# A minibinder against an S-adenosyl-L-methionine hydroxide adenosyltransferase domain protein

The target was the S-adenosyl-L-methionine hydroxide adenosyltransferase C-terminal domain-containing protein of a Chloroflexota bacterium.

Target sequence: MGFPLTDFGEVITSVTTLPLPQPYQAADGSVVGHIIHIDSFGNLITDIKSNDLPQARQAITIEAGEQLIFGLSRTYAEGSGLLALIGSDGYLEIALKEGNASVFLDAQVGDEVRIR

Starting binder sequence: SSEVSDFIELLKRYQDEYPELAEDPDQFGEFLEIVIRKFFEEHGLDDEDIMDSMIENAKKLLSEEDVSRQEVIETLPRQLRLVILMKRRREAQ

Predicted structure:
Amino acid sequence: MGFPLTDFGEVITSVTTLPLPQPYQAADGSVVGHIIHIDSFGNLITDIKSNDLPQARQAITIEAGEQLIFGLSRTYAEGSGLLALIGSDGYLEIALKEGNASVFLDAQVGDEVRIR
Amino acid sequence: SSEVSDFIELLKRYQDEYPELAEDPDQFGEFLEIVIRKFFEEHGLDDEDIMDSMIENAKKLLSEEDVSRQEVIETLPRQLRLVILMKRRREAQ
């Protein structure tokens, strides 16, 4: 049946139906990815896969909004403040320990996340 | 670069001031914390969340058996350069 997805700017204009760009390597060598989902806890799920990360993962730096995250955590329980980890589905996720990362960063689906 | 030089000079200065911390493997994390905090102070860097995250990561790396102290020291100047570039970008707006 014809969906109202078509022409009236209703549900089909929601950001949830728009295709997002794939991650790419910028001219400066950084990997640029995007937030593709924000979960009910405010965690940011990106399109950056573990294979998109440099092999020296302890040396990576992640830029999201006006914040830098140094290195990866193994679990949400490690560390303090903003943290980044590879989720069970193999994608990079950003969280705020004891907080809401999407609120803290004022983040939206489609926003860039950079691996420096 | 000048950020690398500044960090190395600061390390040398603080090795002279805190030799007990700098020479003790169990306290090297506290030594690096002092140096990182002083670097932020000397460069007018005031983002405490970024500073704390950098210090926490440095201490975590020191606790890993397959990461040497030298590798941690070599990572820090690049991270500090990124912090400075981010500050400059905010100030240019």

All structures and changes in binding described here were computational predictions, not experimental observations.

## Helices 4 and 5 over the target strands

The first variant carried the binder substitutions I50M/T75I/V83R. In the starting binder, I50 of helix 4 lay against target F70, while T75 and V83 of helix 5 met target A59 and L68, respectively. The calculation strongly disfavored the variant and gave no reliable binding arrangement. Placing a charged arginine beside a leucine may have been costly, but the three substitutions were not separated.

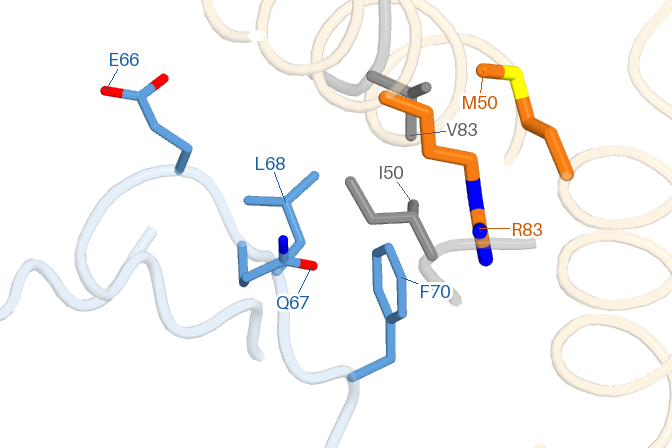
V83R and I50M are shown with target E66, Q67, L68 and F70, with old side chains gray, new ones orange and target residues blue. Each close-up shows one of several predicted models, with close polar atoms joined by dashes; some don't hold up in repeat predictions, and the text doesn't count them.

D47S/V67F/R89H altered two loop residues that grazed target Q67 and Q58, respectively, and a helix 5 arginine that paired with target E63 near the like charge of target R116. The score was essentially unchanged, and the parent sequence was kept. Binder F67 rested on target Q58, whereas S47 and H89 made no stable contact. Gains elsewhere, including a hydrogen bond from binder S53 to the target F70 backbone, may have offset the lost salt bridge.

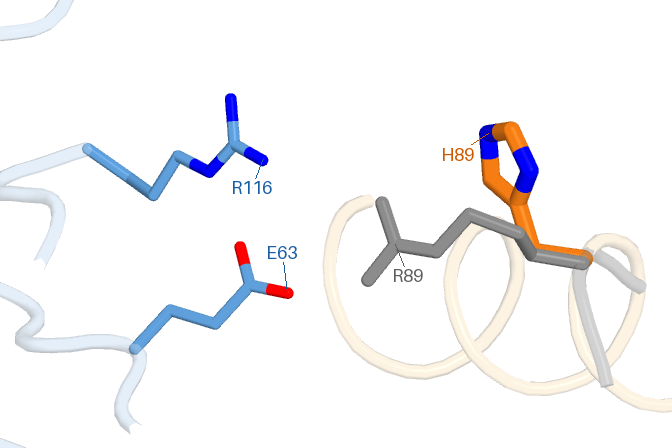
R89H is shown with target E63 and R116.

M54F replaced a helix 4 methionine lying against target F70. The calculation was about neutral toward it, and it was not adopted. The new ring met the same target residue, and binder Q79 and V83 gained contacts with target T61 and F70, respectively. An aromatic pair apparently offered no net advantage.

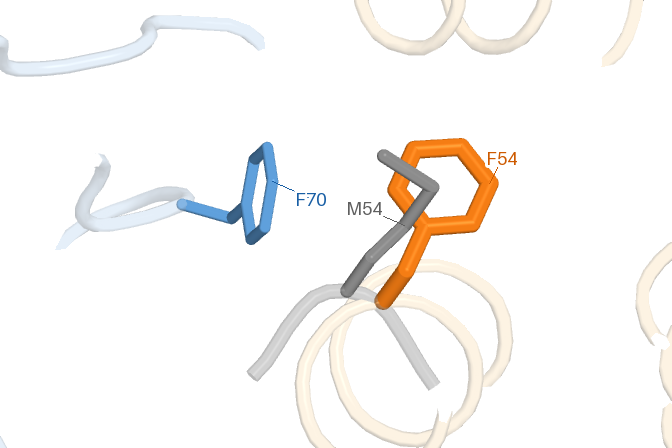
M54F is shown with target F70.

In D49A/M54L/V83A, the replaced D49 had no stable target contact, M54 touched target F70 and V83 touched target L68. This variant was far superior by the score and became the parent sequence. L54 stayed on target F70, A49 grazed target Q67 and F104, and A83 only brushed target L68. Binder D47 gained a hydrogen bond to target Q67, and I50 gained packing against target Q67 and L68. Smaller side chains may have let the helices settle closer to this strand, although no single substitution could be credited.

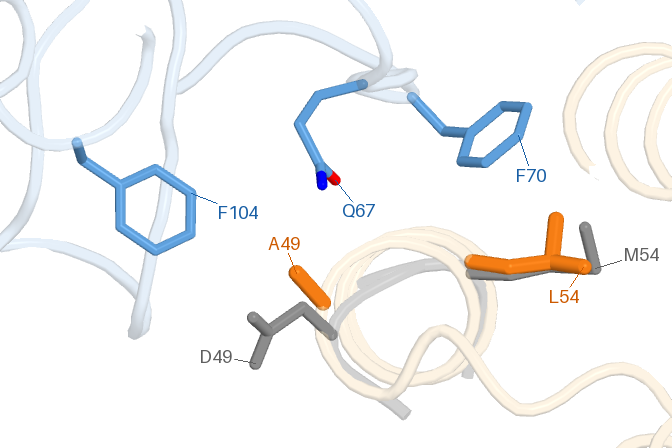
M54L and D49A are shown with target Q67, F70 and F104.

## Around target F70 and T61

N57F changed a helix 4 asparagine that lay against target F70. It was strongly disfavored relative to the new parent sequence. The phenylalanine reached target Q58, F70 and G71, but binder L61 left target Q58, and binder E64 and D66 lost their loop salt bridges to target R57. The bulky ring probably made its contacts by displacing neighboring ones.

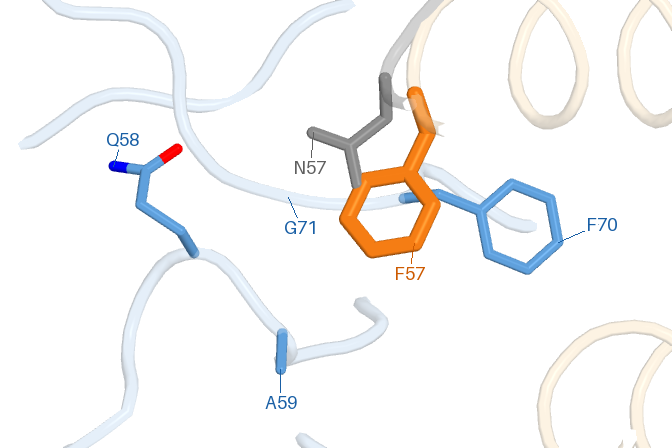
N57F is shown with target Q58, A59, F70 and G71.

L82K put a charge on helix 5 where leucine had rested against target T61 and R116. By the score, the result was far inferior. The lysine touched and hydrogen-bonded to target T61 but no longer packed against target R116. The salt bridges to target R57 and the contact of binder I50 with target Q67 also disappeared. Repulsion between the lysine and target R116 was a plausible cause.

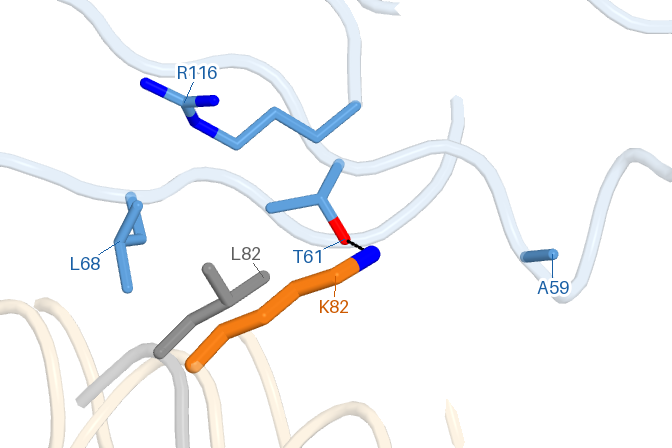
L82K is shown with target A59, T61, L68 and R116.

L54I exchanged the leucine on target F70 for its isomer. The calculation disfavored it by a wide margin. I54 still touched target F70, but binder I50 no longer did. Methionine, phenylalanine and leucine, all accommodated here, lack the β-branch of isoleucine, which suggested that bulk near the helix backbone disturbed the shared packing around the ring.

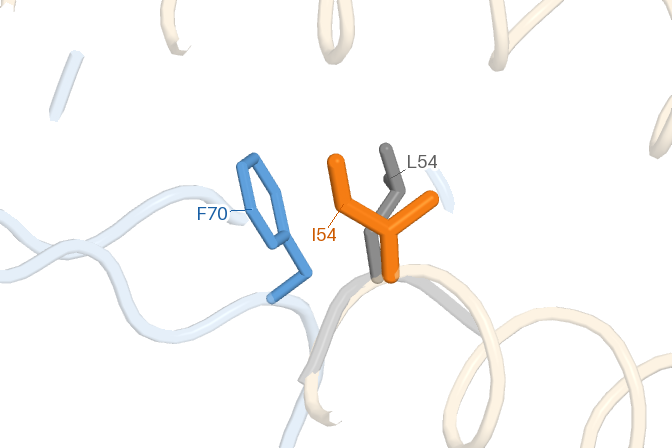
L54I is shown with target F70.

## Polar contacts with the target loops

S53A/E56N/R90A altered three hydrogen-bonding residues. Binder S53 had bonded to the target F70 backbone, E56 to the target S80 backbone while touching target G79, and R90 to the backbone of target E66, with which it also formed a salt bridge. The variant proved far inferior by the score. A53 rested on target F70 and N56 bonded to target S80, but A90 made no stable contact. The binder D47 bond to target Q67 and the salt bridges to target R57 were also lost, so the cost may have been cumulative.

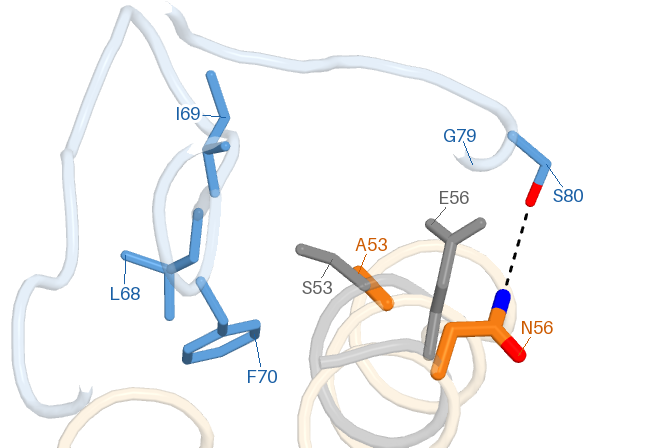
S53A and E56N are shown with target L68, I69, F70, G79 and S80.

R78D reversed the charge of a helix 5 residue that only skimmed target T61 and R116. The calculation disfavored it. D78 found no stable partner, even with target R116 in the vicinity, and binder V67 left target Q58. These modest contact changes did not clearly explain the result.

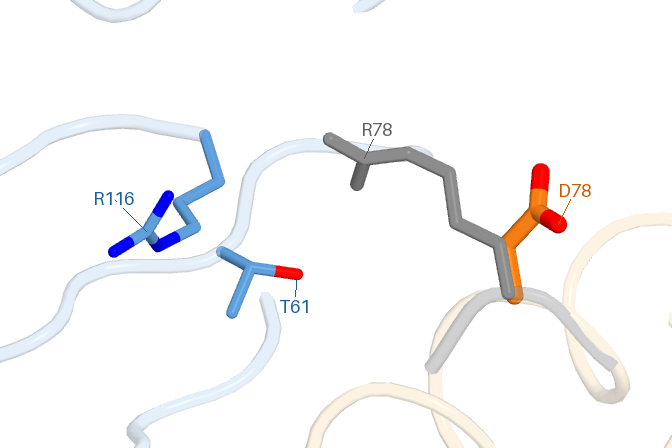
R78D is shown with target T61 and R116.

In K60S/D66Y/Q79M, binder K60 had hydrogen-bonded to the target L72 backbone, D66 had paired with target R57, and Q79 had bonded to the target Q58 backbone while touching target F70. The variant was inferior by the score. S60 and Y66 made no stable contact, and M79 lay against target A59 and F70. The added nonpolar contact seemingly did not repay the lost polar interactions.

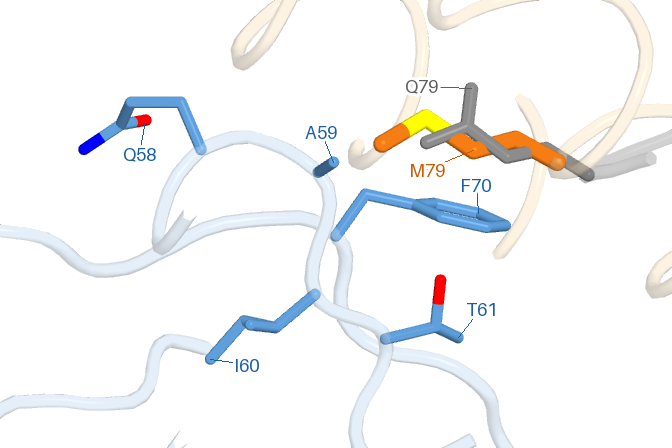
Q79M is shown with target Q58, A59, I60, T61 and F70.

## The target E66 to F70 segment and its flanks

I50L/A83Y/R90E changed the isoleucine spanning target Q67, L68 and F70, the alanine near target L68 and the arginine paired with target E66. It was heavily disfavored by the calculation. L50 kept only target F70, Y83 still only brushed target L68, and E90 sat near the like charge of target E66. Binder S53 and E56 also lost their bonds to the target backbone. Reduced packing, added bulk and charge repulsion could each have contributed.

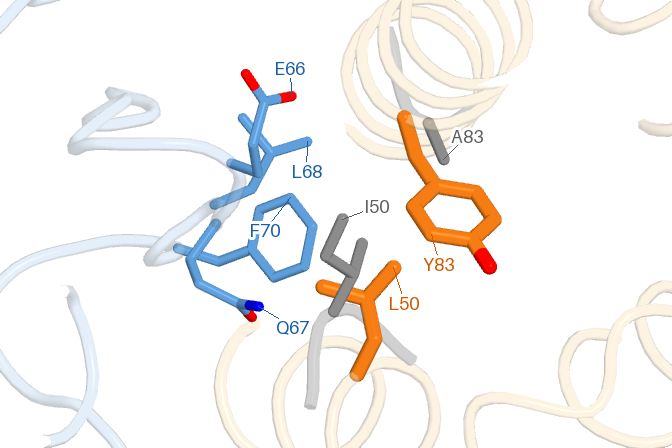
I50L and A83Y are shown with target E66, Q67, L68 and F70.

D66E/E71F/M86I replaced a loop partner of target R57, a helix 5 glutamate that grazed target Q58, and a methionine lying across target E63, E66, Q67 and L68. The score placed it as inferior to the parent sequence. F71 packed against target Q58, but I86 missed target Q67, and both salt bridges to target R57 were lost. Side-chain length may have mattered at binder positions 66 and 86 even with their chemical character preserved.

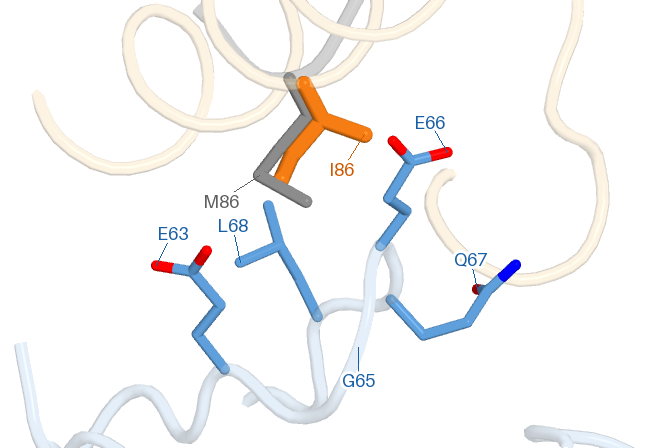
M86I is shown with target E63, G65, E66, Q67 and L68.

In A49H/S53M/V67R, the old A49 had skimmed target Q67 and F104, S53 had bonded to the target F70 backbone, and V67 had rested on target Q58. The calculation strongly disfavored the combination. H49 touched target G81 and L82 and bonded to the latter's backbone, M53 also met target L82, and R67 only grazed target A56 and A59. Binder I50 left target Q67 and the salt bridges to target R57 broke, suggesting that the larger residues had shifted the binder.

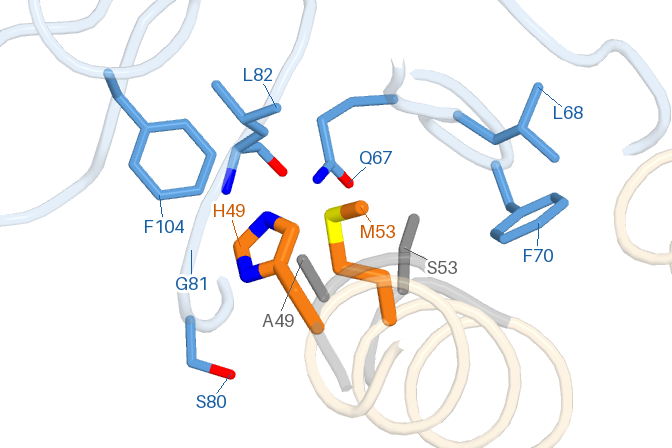
S53M and A49H are shown with target Q67, F70, G81, L82 and F104.

I50R/L61R/M86P replaced three hydrophobic residues: I50 on target Q67, L68 and F70, L61 on target Q58, and M86 on target E63 and E66 through L68. The variant was far inferior by the score, and no dependable complex was predicted. Charges at packing positions and a proline within helix 5 were all plausible causes.

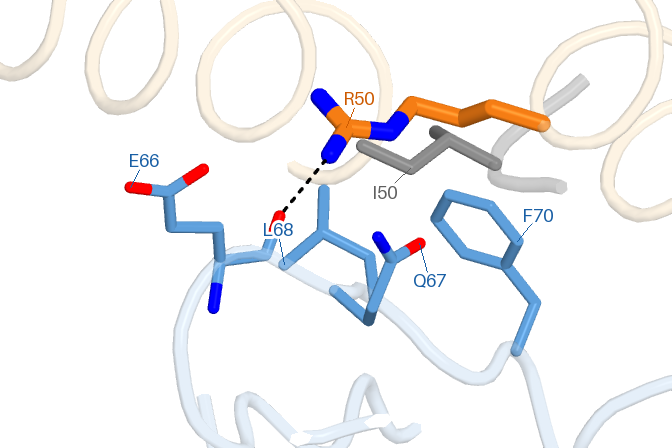
I50R is shown with target E66, Q67, L68 and F70.

A49L/V67K/M86K altered the alanine near target Q67 and F104, the valine on target Q58 and the same broadly packed methionine. This set was sharply disfavored. L49 met target F104, while K67 had no stable partner. K86 kept the methionine's contacts and added a salt bridge to target E63 and a bond to the target G65 backbone. Lost contacts with target R57 and between binder I50 and target Q67, or the cost of desolvating lysine, may have outweighed these gains.

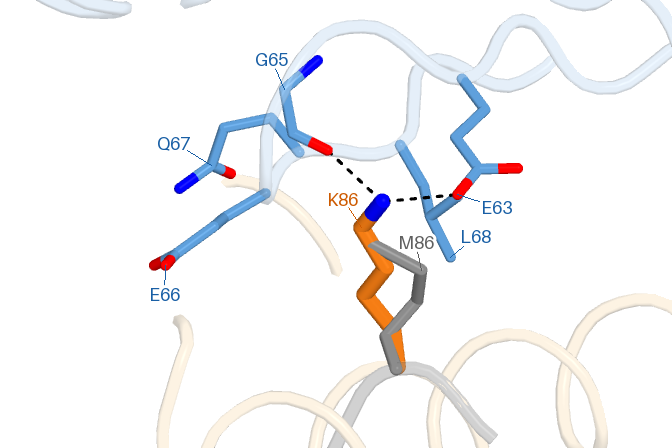
M86K is shown with target E63, G65, E66, Q67 and L68.

## The rim near target R116, E63 and E66

In L61V/L82H/R90T, binder L61 had touched target Q58, L82 had touched target T61 and R116, and R90 had paired with target E66. The variant was comparable by the score and was not carried forward. V61 stayed on target Q58, H82 kept both contacts and hydrogen-bonded to target T61, and T90 only grazed target E66. New bonds from binder N57 and R78 to the target backbone may have compensated for the lost salt bridges to target E66 and R57.

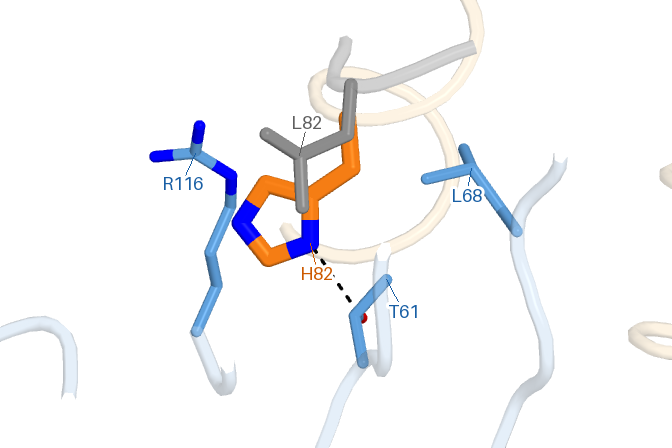
L82H is shown with target T61, L68 and R116.

D47Q/V67E/R89Y changed the loop aspartate bonded to target Q67, the valine on target Q58 and the arginine paired with target E63. The calculation disfavored it greatly. None of the new residues held a stable contact, and the salt bridges to target R57 were lost. Because an earlier variant had lost the R89 salt bridge without net penalty, that loss alone seemed an unlikely explanation.

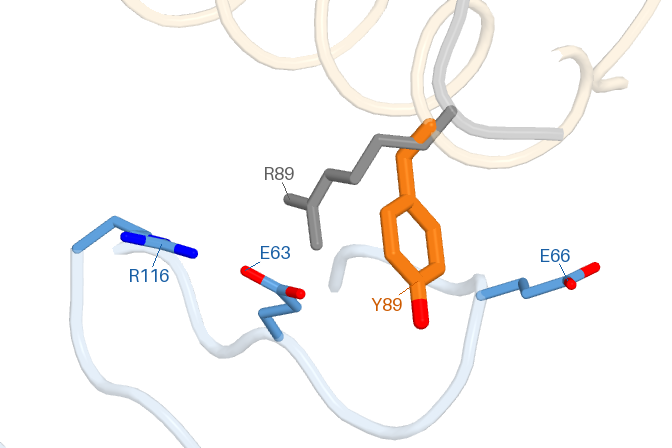
R89Y is shown with target E63, E66 and R116.

D47N converted the aspartate bonded to target Q67 into its amide. It was favored by the calculation and became the parent sequence. N47 kept that bond and added one to the target E66 backbone. Binder R78 gained a bond to the target R116 backbone, while R90 lost its hydrogen bond and salt bridge to target E66. The amide, which can donate hydrogen bonds and carries no negative charge, probably suited this acidic neighborhood better.

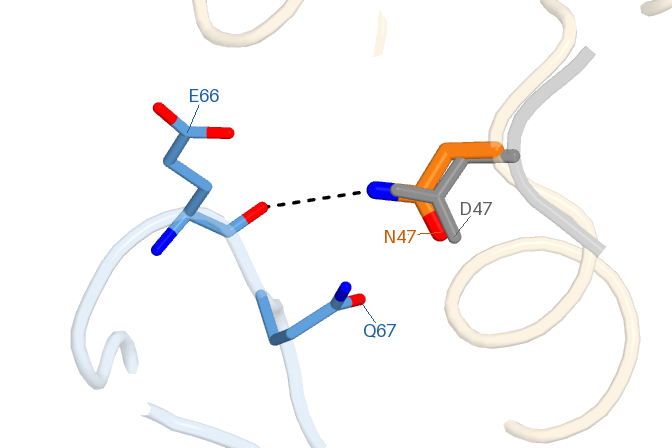
D47N is shown with target E66 and Q67.

## The interface as a whole

The best design was D47N/D49A/M54L/V83A, which was far superior to the starting binder by the score and had a confidently predicted interface.

Final binder sequence: SSEVSDFIELLKRYQDEYPELAEDPDQFGEFLEIVIRKFFEEHGLDNEAIMDSLIENAKKLLSEEDVSRQEVIETLPRQLRLAILMKRRREAQ

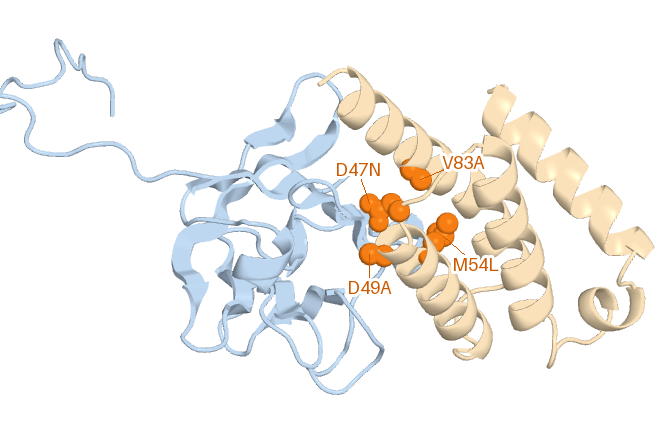
The final complex is shown with the target pale blue, the binder pale orange and side chains that differ from the start as orange spheres.

The predictions favored hydrophobic coverage of the target Q67 to F70 strand by binder I50, L54 and M86, with small residues at binder positions 49 and 83. Around this core, they favored polar side chains able to bond to the target backbone: binder N47, S53, E56, K60 and Q79. An uncharged residue at binder position 82 suited target R116, and nonpolar residues at positions 61 and 67 suited target Q58. Binder E64 and D66 paired with target R57, although these salt bridges, like those of binder R89 and R90, appeared replaceable.

As single substitutions, the predictions disfavored phenylalanine at binder position 57, isoleucine at 54, lysine at 82 and aspartate at 78. Less certainly, because the substitutions came in groups, they disfavored bulk at 83, charge at 50, 67 or 86, and loss of the S53 hydroxyl. Overall, they favored compact substitutions that preserved the core packing over larger side chains that gained contacts at their neighbors' expense.